# Shaping a minibinder for a DUF2794 protein

The target is the DUF2794 domain-containing protein from Rhodobacter capsulatus.

Target sequence: MTLQPPTPFPGPAPAPAQVTFDRRELGAILAVYGRMVAMAEARDYALSFGREAAVFAILRRTMESPLYRLEKRPALRNRQGIYALIGAEGQVLKRGHELAPLLRVIERKLIRAVE

Starting binder: MTKKEFIKLLKKHGKDLTPQEILVILDLVAETLGESKEARIEVVLSFIAELAKKNGEEVNITKKEAEELLKLLLKLAKKFEKKKNQ

Computed backbone of the complex, before any changes:
């Protein structure tokens, strides 16, 4: 069973909706996070859903600045893409239209951290 | 978000949830009892995402709060399954 309500009406009025990660996106992000935990590179995360963006922040330790922020901003869909990966110093590490390439950036850095 | 704040959020939105929506969430959580912690957390975070969309409210949740929500939902799911079987 899905959690999504039925869509009973044609042409509903637009309503503001919070930006979220869908279940497939959450699964992919959590899998990478879990690998980081297994390698002692992260211990915590925080997640926000707002009107303009969804953010998944990965932290080395609780209450520290994030190592990474994964942002989803649908308003940028016709620009550089809706996804951005932001590093610990606030720098944009990668942007794009798909989440998987951003997750691969994290995975590459994780492999290098253990070499 | 504290446990108290989370319980308030659940109570606030419980007035707007139908019994069918509550049953769906509890059934999904109950179905993950044999799965990994990551799979169970994924369900919890997806539930939070659906609430954010339905109510048009900003949500901020930490790992600890998501785990506390999962624990609460598992307790409720076990109680509900016992009532349904009796």

All structures and binding outcomes here are computed predictions rather than measurements.

## The strand pairing and the loop around target Q18

Round 1 applies E38L, K53L and V59A to the starting binder. In helix 3, E38 grazes target L30 and K53 rests on target T20, while V59, in the binder's strand, packs against target F49 and pairs with its backbone. In this prediction, the substitutions render the binder far less sticky toward the target. No reliable pose emerges. Alanine may cover too little of target F49, though the other substitutions could also be responsible. The starting binder remains the working design.

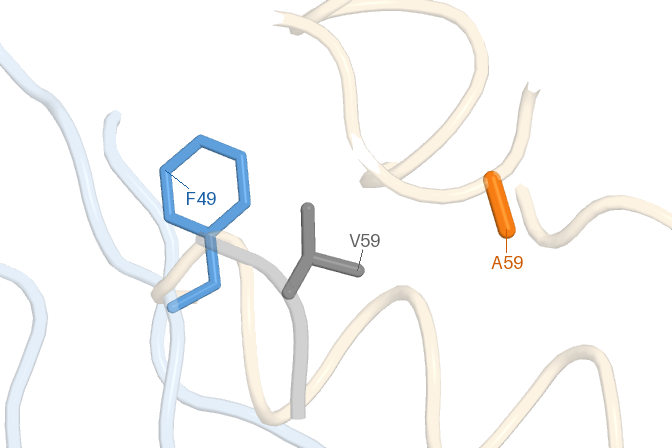
V59A beside target F49, overlaid on the earlier pose, with the old side chain gray, the new one orange and the target blue. In every panel, a dashed line is a polar contact in that particular model; the discussion ignores those that don't recur across predictions.

Round 2 makes I22K, away from the interface in helix 2, and E58D, at a loop residue that brushes target Q18, F49 and G50. The pair is expected to strengthen the complex and joins the working design. D58 now hydrogen-bonds to target Q18, although binder I61 stops packing against target L47 and binder K63 loses its hydrogen bond to the backbone of target R43. The shorter acid may sit better against the glutamine, but I22K could contribute too.

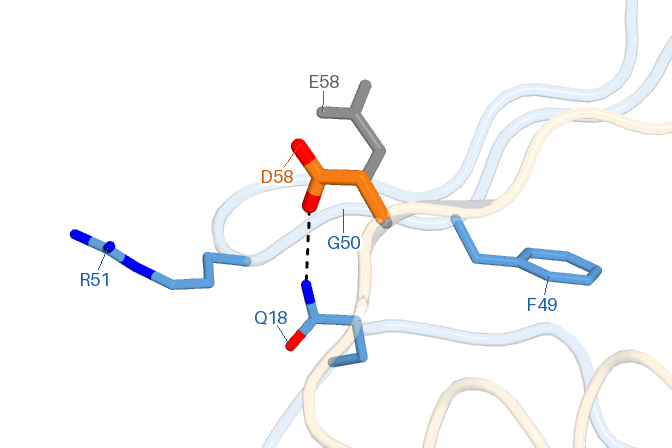
E58D with target Q18, F49, G50 and R51.

Round 3 combines A49G, K53R and L69I. A49 lies against target T20 and F49, K53 now only skims target P16, Q18 and T20, and L69 has no lasting contact. This variant is thought to be better able to bind, and all three substitutions are carried forward. R53 packs against target P16 and T20, G49 keeps only light contact, and binder E35 gains a salt bridge to target R23. Glycine may ease crowding while arginine offers a broader packing surface, but their effects are not separated.

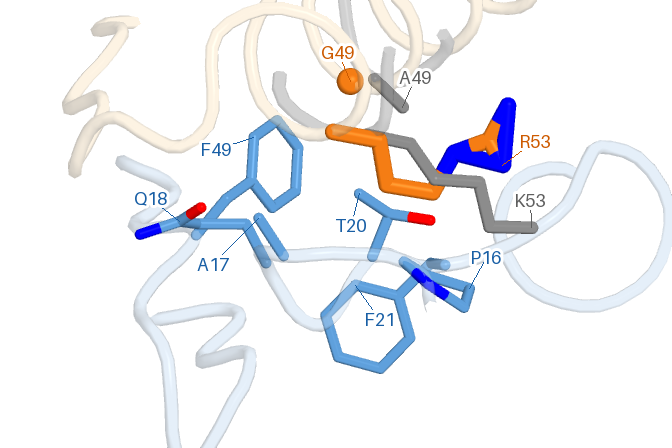
K53R and A49G with target P16, Q18, T20 and F49.

## The hydrophobic patch and its supporting helices

Round 4 pairs I25F, off the interface, with L45F, where the helix 3 leucine nestles against target L26, Y45 and L47. Predicted binding is greatly impaired, so the working design stands. F45 meets the same residues and binder I61 regains packing against target L47, but binder E35 loses its salt bridge. A rigid ring may suit this patch less well than leucine, or F25 may disturb the binder's fold.

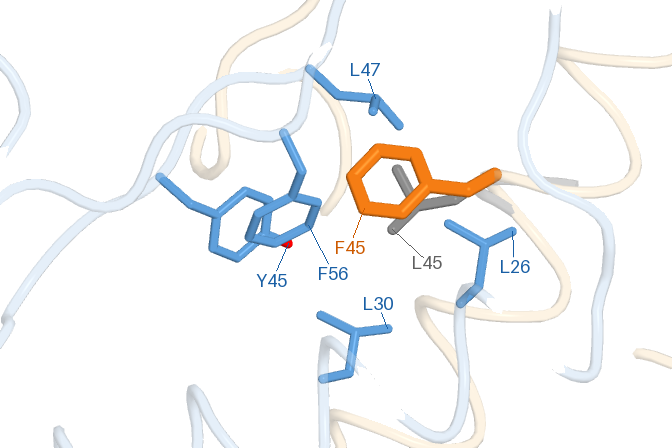
L45F among target L26, L30, Y45, L47 and F56.

Round 5 introduces H13L, I41L and E65D. Only I41 reaches the target, lightly, at L30 and Y45. In the model, these substitutions render the binder much less sticky, and they are dropped. L41 grazes just target Y45, and binder E35 again loses its bridge. Such small contact changes do not readily explain so large a loss.

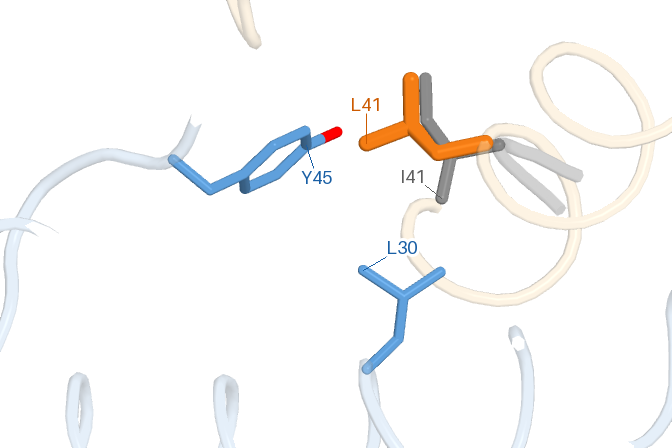
I41L near target L30 and Y45.

Round 6 tries L45F with A52S. L45 sits on target L26, Y45 and L47, and A52 on target F49. The pair is expected to weaken the complex greatly and is set aside. F45 adds contacts with target L30 and F56, S52 adds target Q18, and binder I61 and K63 recover the contacts lost in round 2. Touching more of the target need not mean fitting it better: the ring may crowd the patch, and serine puts a polar group beside an aromatic one.

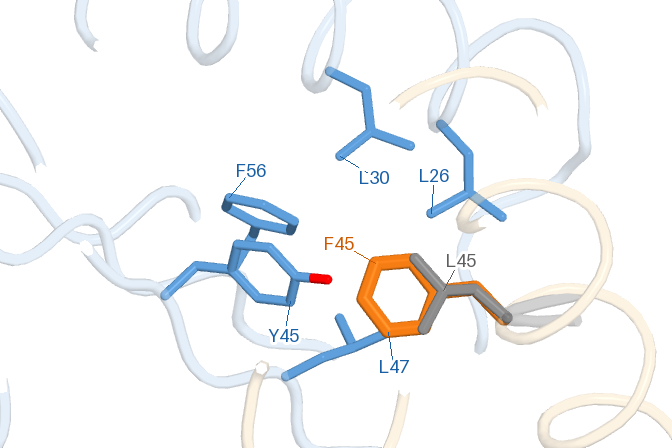
L45F against target L26, L30, Y45, L47 and F56.

Round 7 makes L23D in helix 2 and K83E in helix 4, where neither original residue has a lasting target contact. The variant is thought to be about as able to bind as the working design, which stays in place. Neither new acid engages the target, which probably accounts for the neutral result.

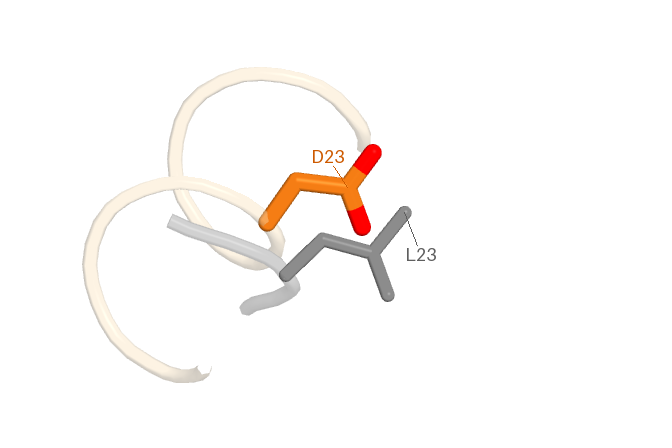
L23D, with no target residue near enough to draw.

Round 8 combines L28Q and V29M, at helix 2 positions clear of the target, with L45F, at the leucine on target L26, Y45 and L47. Computed binding is severely impaired, and nothing is kept. Q28 reaches target P8 and F45 adds target L30, while binder E35 loses its bridge. Excess bulk at position 45 is again plausible, as is disturbed packing of helix 2.

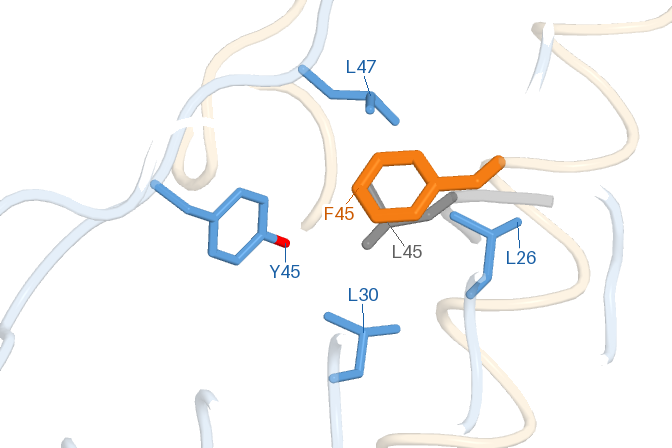
L45F with target L26, L30, Y45 and L47.

## Along the target strand from R43 to F49

Round 9 makes E57S, V59Y and A66Q. The backbone of E57 hydrogen-bonds to target Q18, V59 pairs with and leans on target F49, and A66 grazes target Y45. As modelled, the substitutions render the binder far less sticky, and they are discarded. There is no trustworthy pose to inspect, but tyrosine may be too large to let the strands pair.

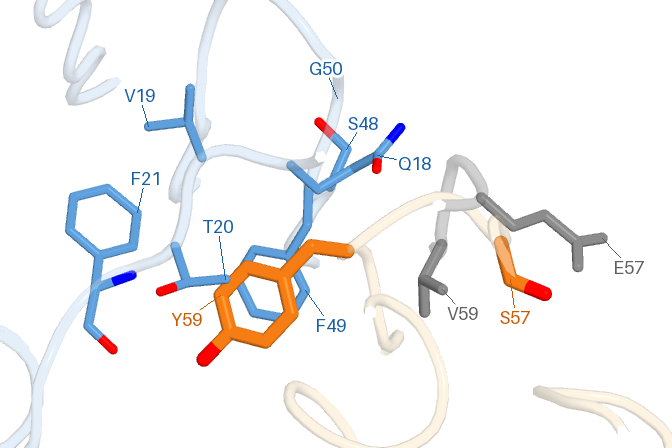
V59Y and E57S overlaid on the earlier pose near target Q18, T20 and F49.

Round 10 brings A52W, G56Q and K63D. A52 contacts target F49, G56 skims target A17 and Q18, and K63 lies along target D44 and Y45, pairing with the latter's backbone. The set is expected to weaken the complex sharply and is rejected. The binder finds no dependable placement. D63 could repel target D44, and tryptophan may not fit an alanine's space.

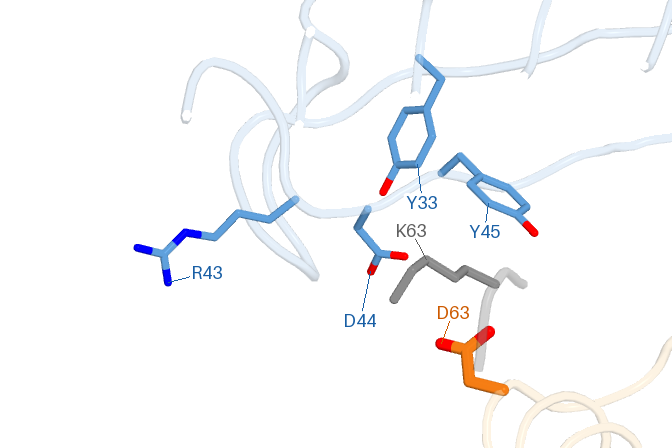
K63D overlaid on the earlier pose beside target Y33, R43, D44 and Y45.

Round 11 tests A39K, G49Y and A66G. The existing contacts are all light: A39 with target R23, G49 with target T20 and F49, and A66 with target Y45. The variant is thought to be much less able to bind and is not retained. Its pose is uncertain. Tyrosine may prop helix 3 away, lysine may repel target R23, and glycine may loosen helix 4.

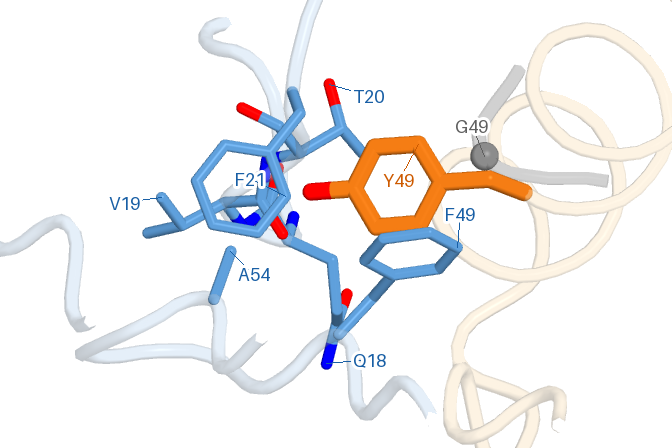
G49Y overlaid on the earlier pose near target T20, F21 and F49.

Round 12 applies L45I, G49F and V59W. L45 rests on target L26, Y45 and L47, G49 brushes target T20 and F49, and V59 pairs with target F49. Predicted binding is heavily impaired, leaving the working design unchanged. No convincing complex forms, perhaps because two large rings now compete for room around target F49.

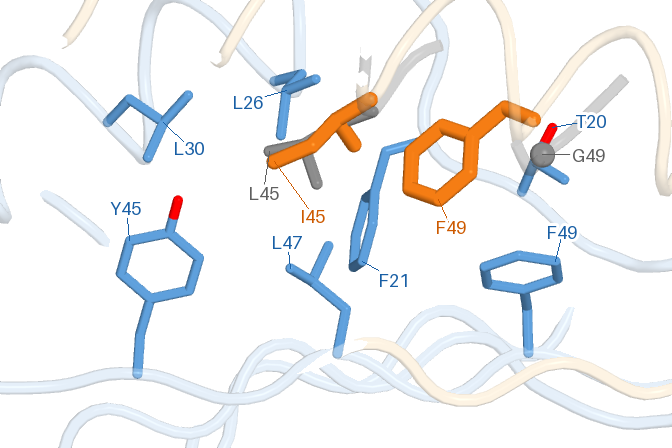
L45I and G49F with target T20, L26, Y45, L47 and F49.

Round 13 combines L45F, N55F and D58N. L45 occupies the hydrophobic patch beside target L47, N55 has no lasting contact, and D58 hydrogen-bonds to target Q18. In this prediction, the substitutions render the binder far less sticky, and none is adopted. N58 keeps its hydrogen bond, F45 adds target L30 and binder I61 packs against target L47. However, binder E35 loses its bridge and binder E57 its bond to target Q18, so accommodating the ring may shift polar contacts elsewhere.

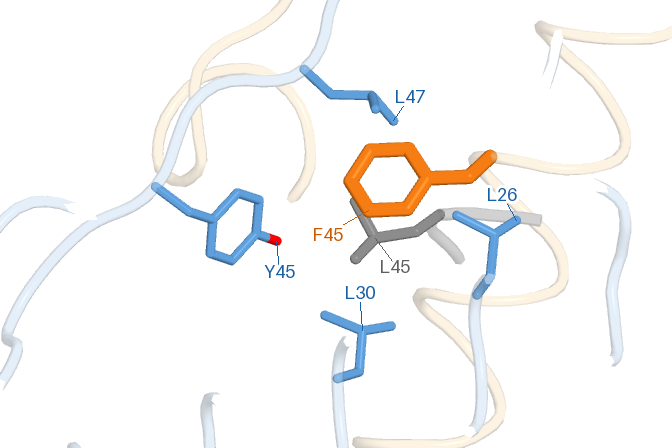
L45F beside target L26, L30, Y45 and L47.

Round 14 repeats L28Q and L45F without V29M, again replacing one leucine off the interface and one on the hydrophobic patch. The pair is expected to weaken the complex greatly and is dropped. Q28 grazes target R23 and F45 adds target L30. Binder I48 and K63 gain contacts with target F49 and R43 respectively, while binder E35 loses its bridge. A large loss therefore does not require V29M, but either remaining substitution could cause it.

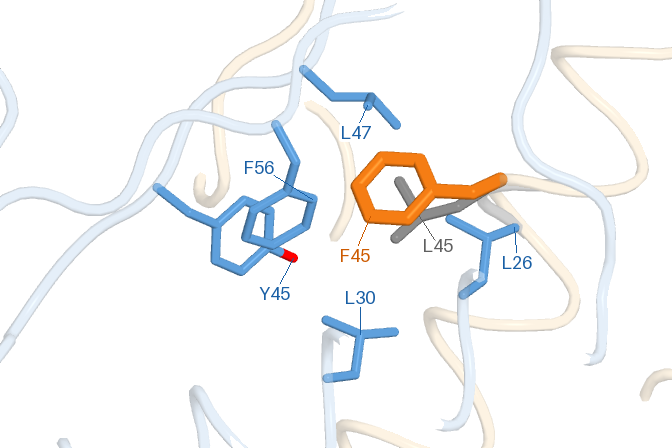
L45F surrounded by target L26, L30, Y45, L47 and F56.

Round 15 places V43I, G49P and R53K in helix 3. V43 grazes target R23, G49 skims target T20 and F49, and R53 lies on target P16 and T20. The variant is thought to be far less able to bind and is set aside. No reliable pose results. Proline lacks the backbone NH that a helix uses and may kink it, while lysine may give up arginine's packing.

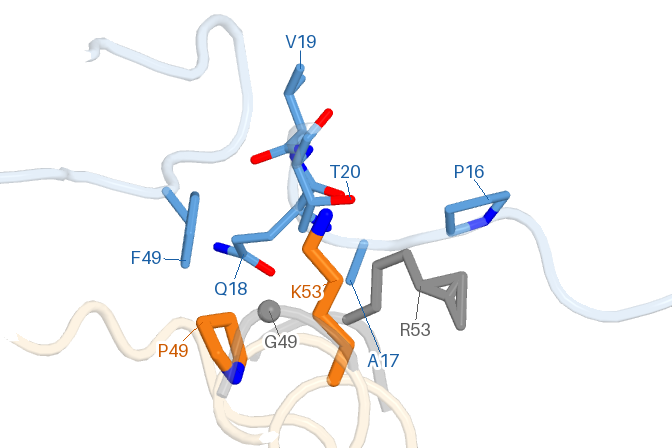
R53K and G49P overlaid on the earlier pose near target P16, T20 and F49.

Round 16 pairs L28Q, off the interface, with N60V, at a strand residue lightly touching target L47 and S48. Modelled binding is strongly impaired, so the working design holds. V60 packs against target S48, Q28 makes no lasting contact, and binder E35 loses its bridge. The contacts explain little. Every variant carrying L28Q has fared poorly, hinting that the leucine supports the fold, though it is not tested alone.

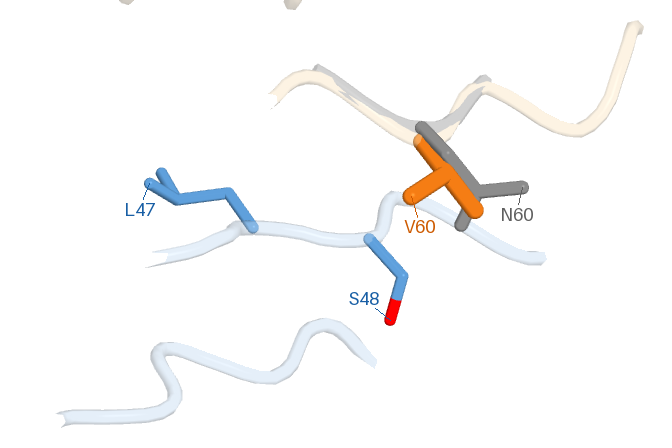
N60V beside target L47 and S48.

Round 17 makes I41T and I61Y. I41 grazes target L30 and Y45, and I61 pairs backbones with target L47. In the model, these substitutions render the binder much less sticky, and both are discarded. T41 keeps the light contacts, and Y61 keeps the pairing while packing against target L47 and F49, but binder E57 loses its bond to target Q18. Tyrosine may displace the nearby loop, or threonine may destabilize helix 3.

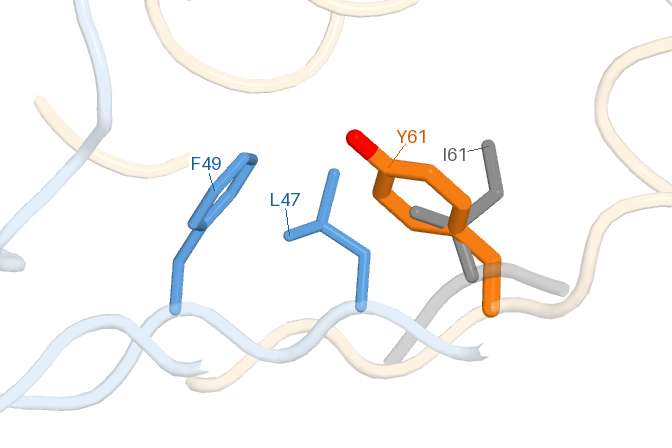
I61Y against target L47 and F49.

## The polar contacts at target R23 and Q18

Round 18 introduces E42D, V43D and I48M. E42 packs against target R23 and G27 and forms a salt bridge with that arginine, while V43 grazes target R23 and I48 target F49. The set is expected to weaken the complex severely and is rejected. D42 makes only glancing contacts, and D43 bridges to target R23 as binder E35 lets go. M48 still grazes target F49, and binder L45 adds target L30. The reach and placement of an acid probably matter more here than extra negative charge.

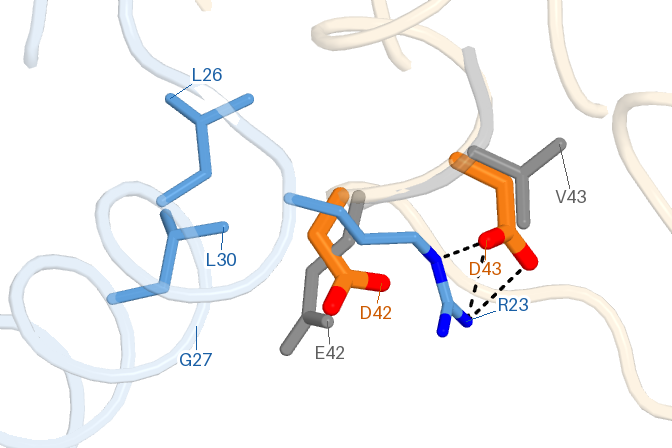
E42D and V43D with target R23, L26, G27 and L30.

Round 19 tries E57K, D58E and E81K. The backbone of E57 and the side chain of D58 hydrogen-bond to target Q18, while E81 is off the interface. The variant is thought to be far less able to bind and is not kept. K57 preserves the backbone bond, but E58 loses its hydrogen bond. Binder R53, G56 and N60 gain contacts with target A17, Q18 and S48 respectively, while binder S46 leaves target R23. As in round 2, aspartate appears to suit position 58 better, although the two charge reversals could also matter.

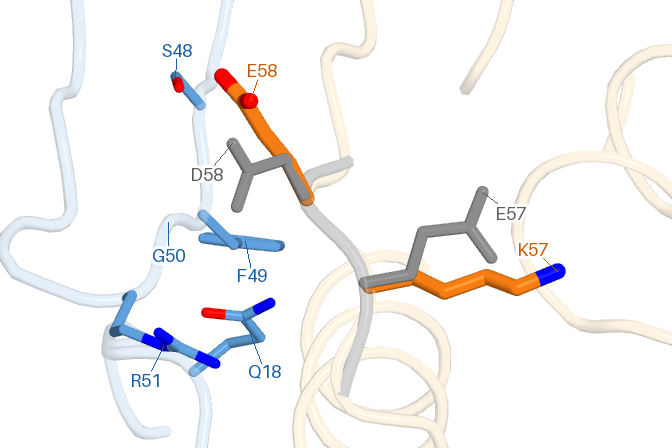
D58E and E57K with target Q18, S48, F49, G50 and R51.

## The whole interface

The best design is the working design from round 3, carrying I22K, A49G, K53R, E58D and L69I. It is predicted to bind far better than the starting binder, and its interface is modelled with confidence.

Final binder: MTKKEFIKLLKKHGKDLTPQEKLVILDLVAETLGESKEARIEVVLSFIGELARKNGEDVNITKKEAEEILKLLLKLAKKFEKKKNQ

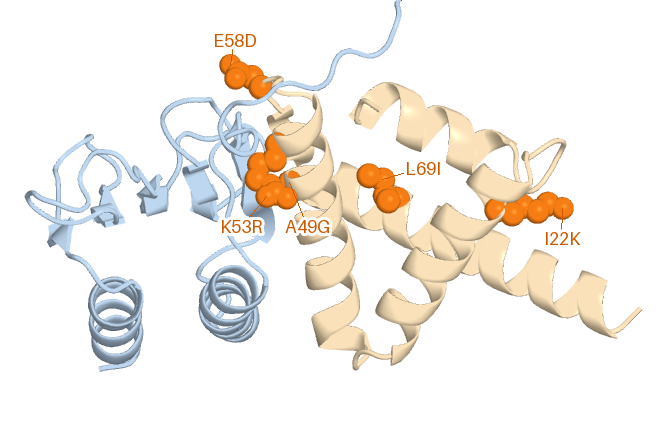
The final complex, with the target pale blue, the binder pale orange and side chains that differ from the start as orange spheres.

The predictions favor a binder that pairs with the target's strand and lays a helix alongside it. Binder V59, I61 and K63 make backbone hydrogen bonds to target F49, L47 and Y45 respectively. Medium-sized, branched hydrophobic side chains appear to suit 59 and 61, and lysine suits 63, beside target D44. On the helix, the favored residues are leucine at 45, against target L26, Y45 and L47, with glycine at 49 and alanine at 52 leaving room for target F49.

Around this core, the predictions favor glutamates at binder 31, 35 and 42, all bridging to target R23, with binder S46 packed against that arginine. At the other end, they favor arginine at binder 53 on target P16 and T20, and aspartate at binder 58, which holds target Q18 together with the backbone of binder E57.

Because the substitutions come in groups, each single-position preference is an inference. With that caution, the predictions favor avoiding aromatic residues at binder 45, 49, 52, 59 and 61, proline within helix 3, a shorter acid at 42, an acid at 63 and glutamine at 28. They favor side chains that fit the available space over larger ones that merely touch more of the target.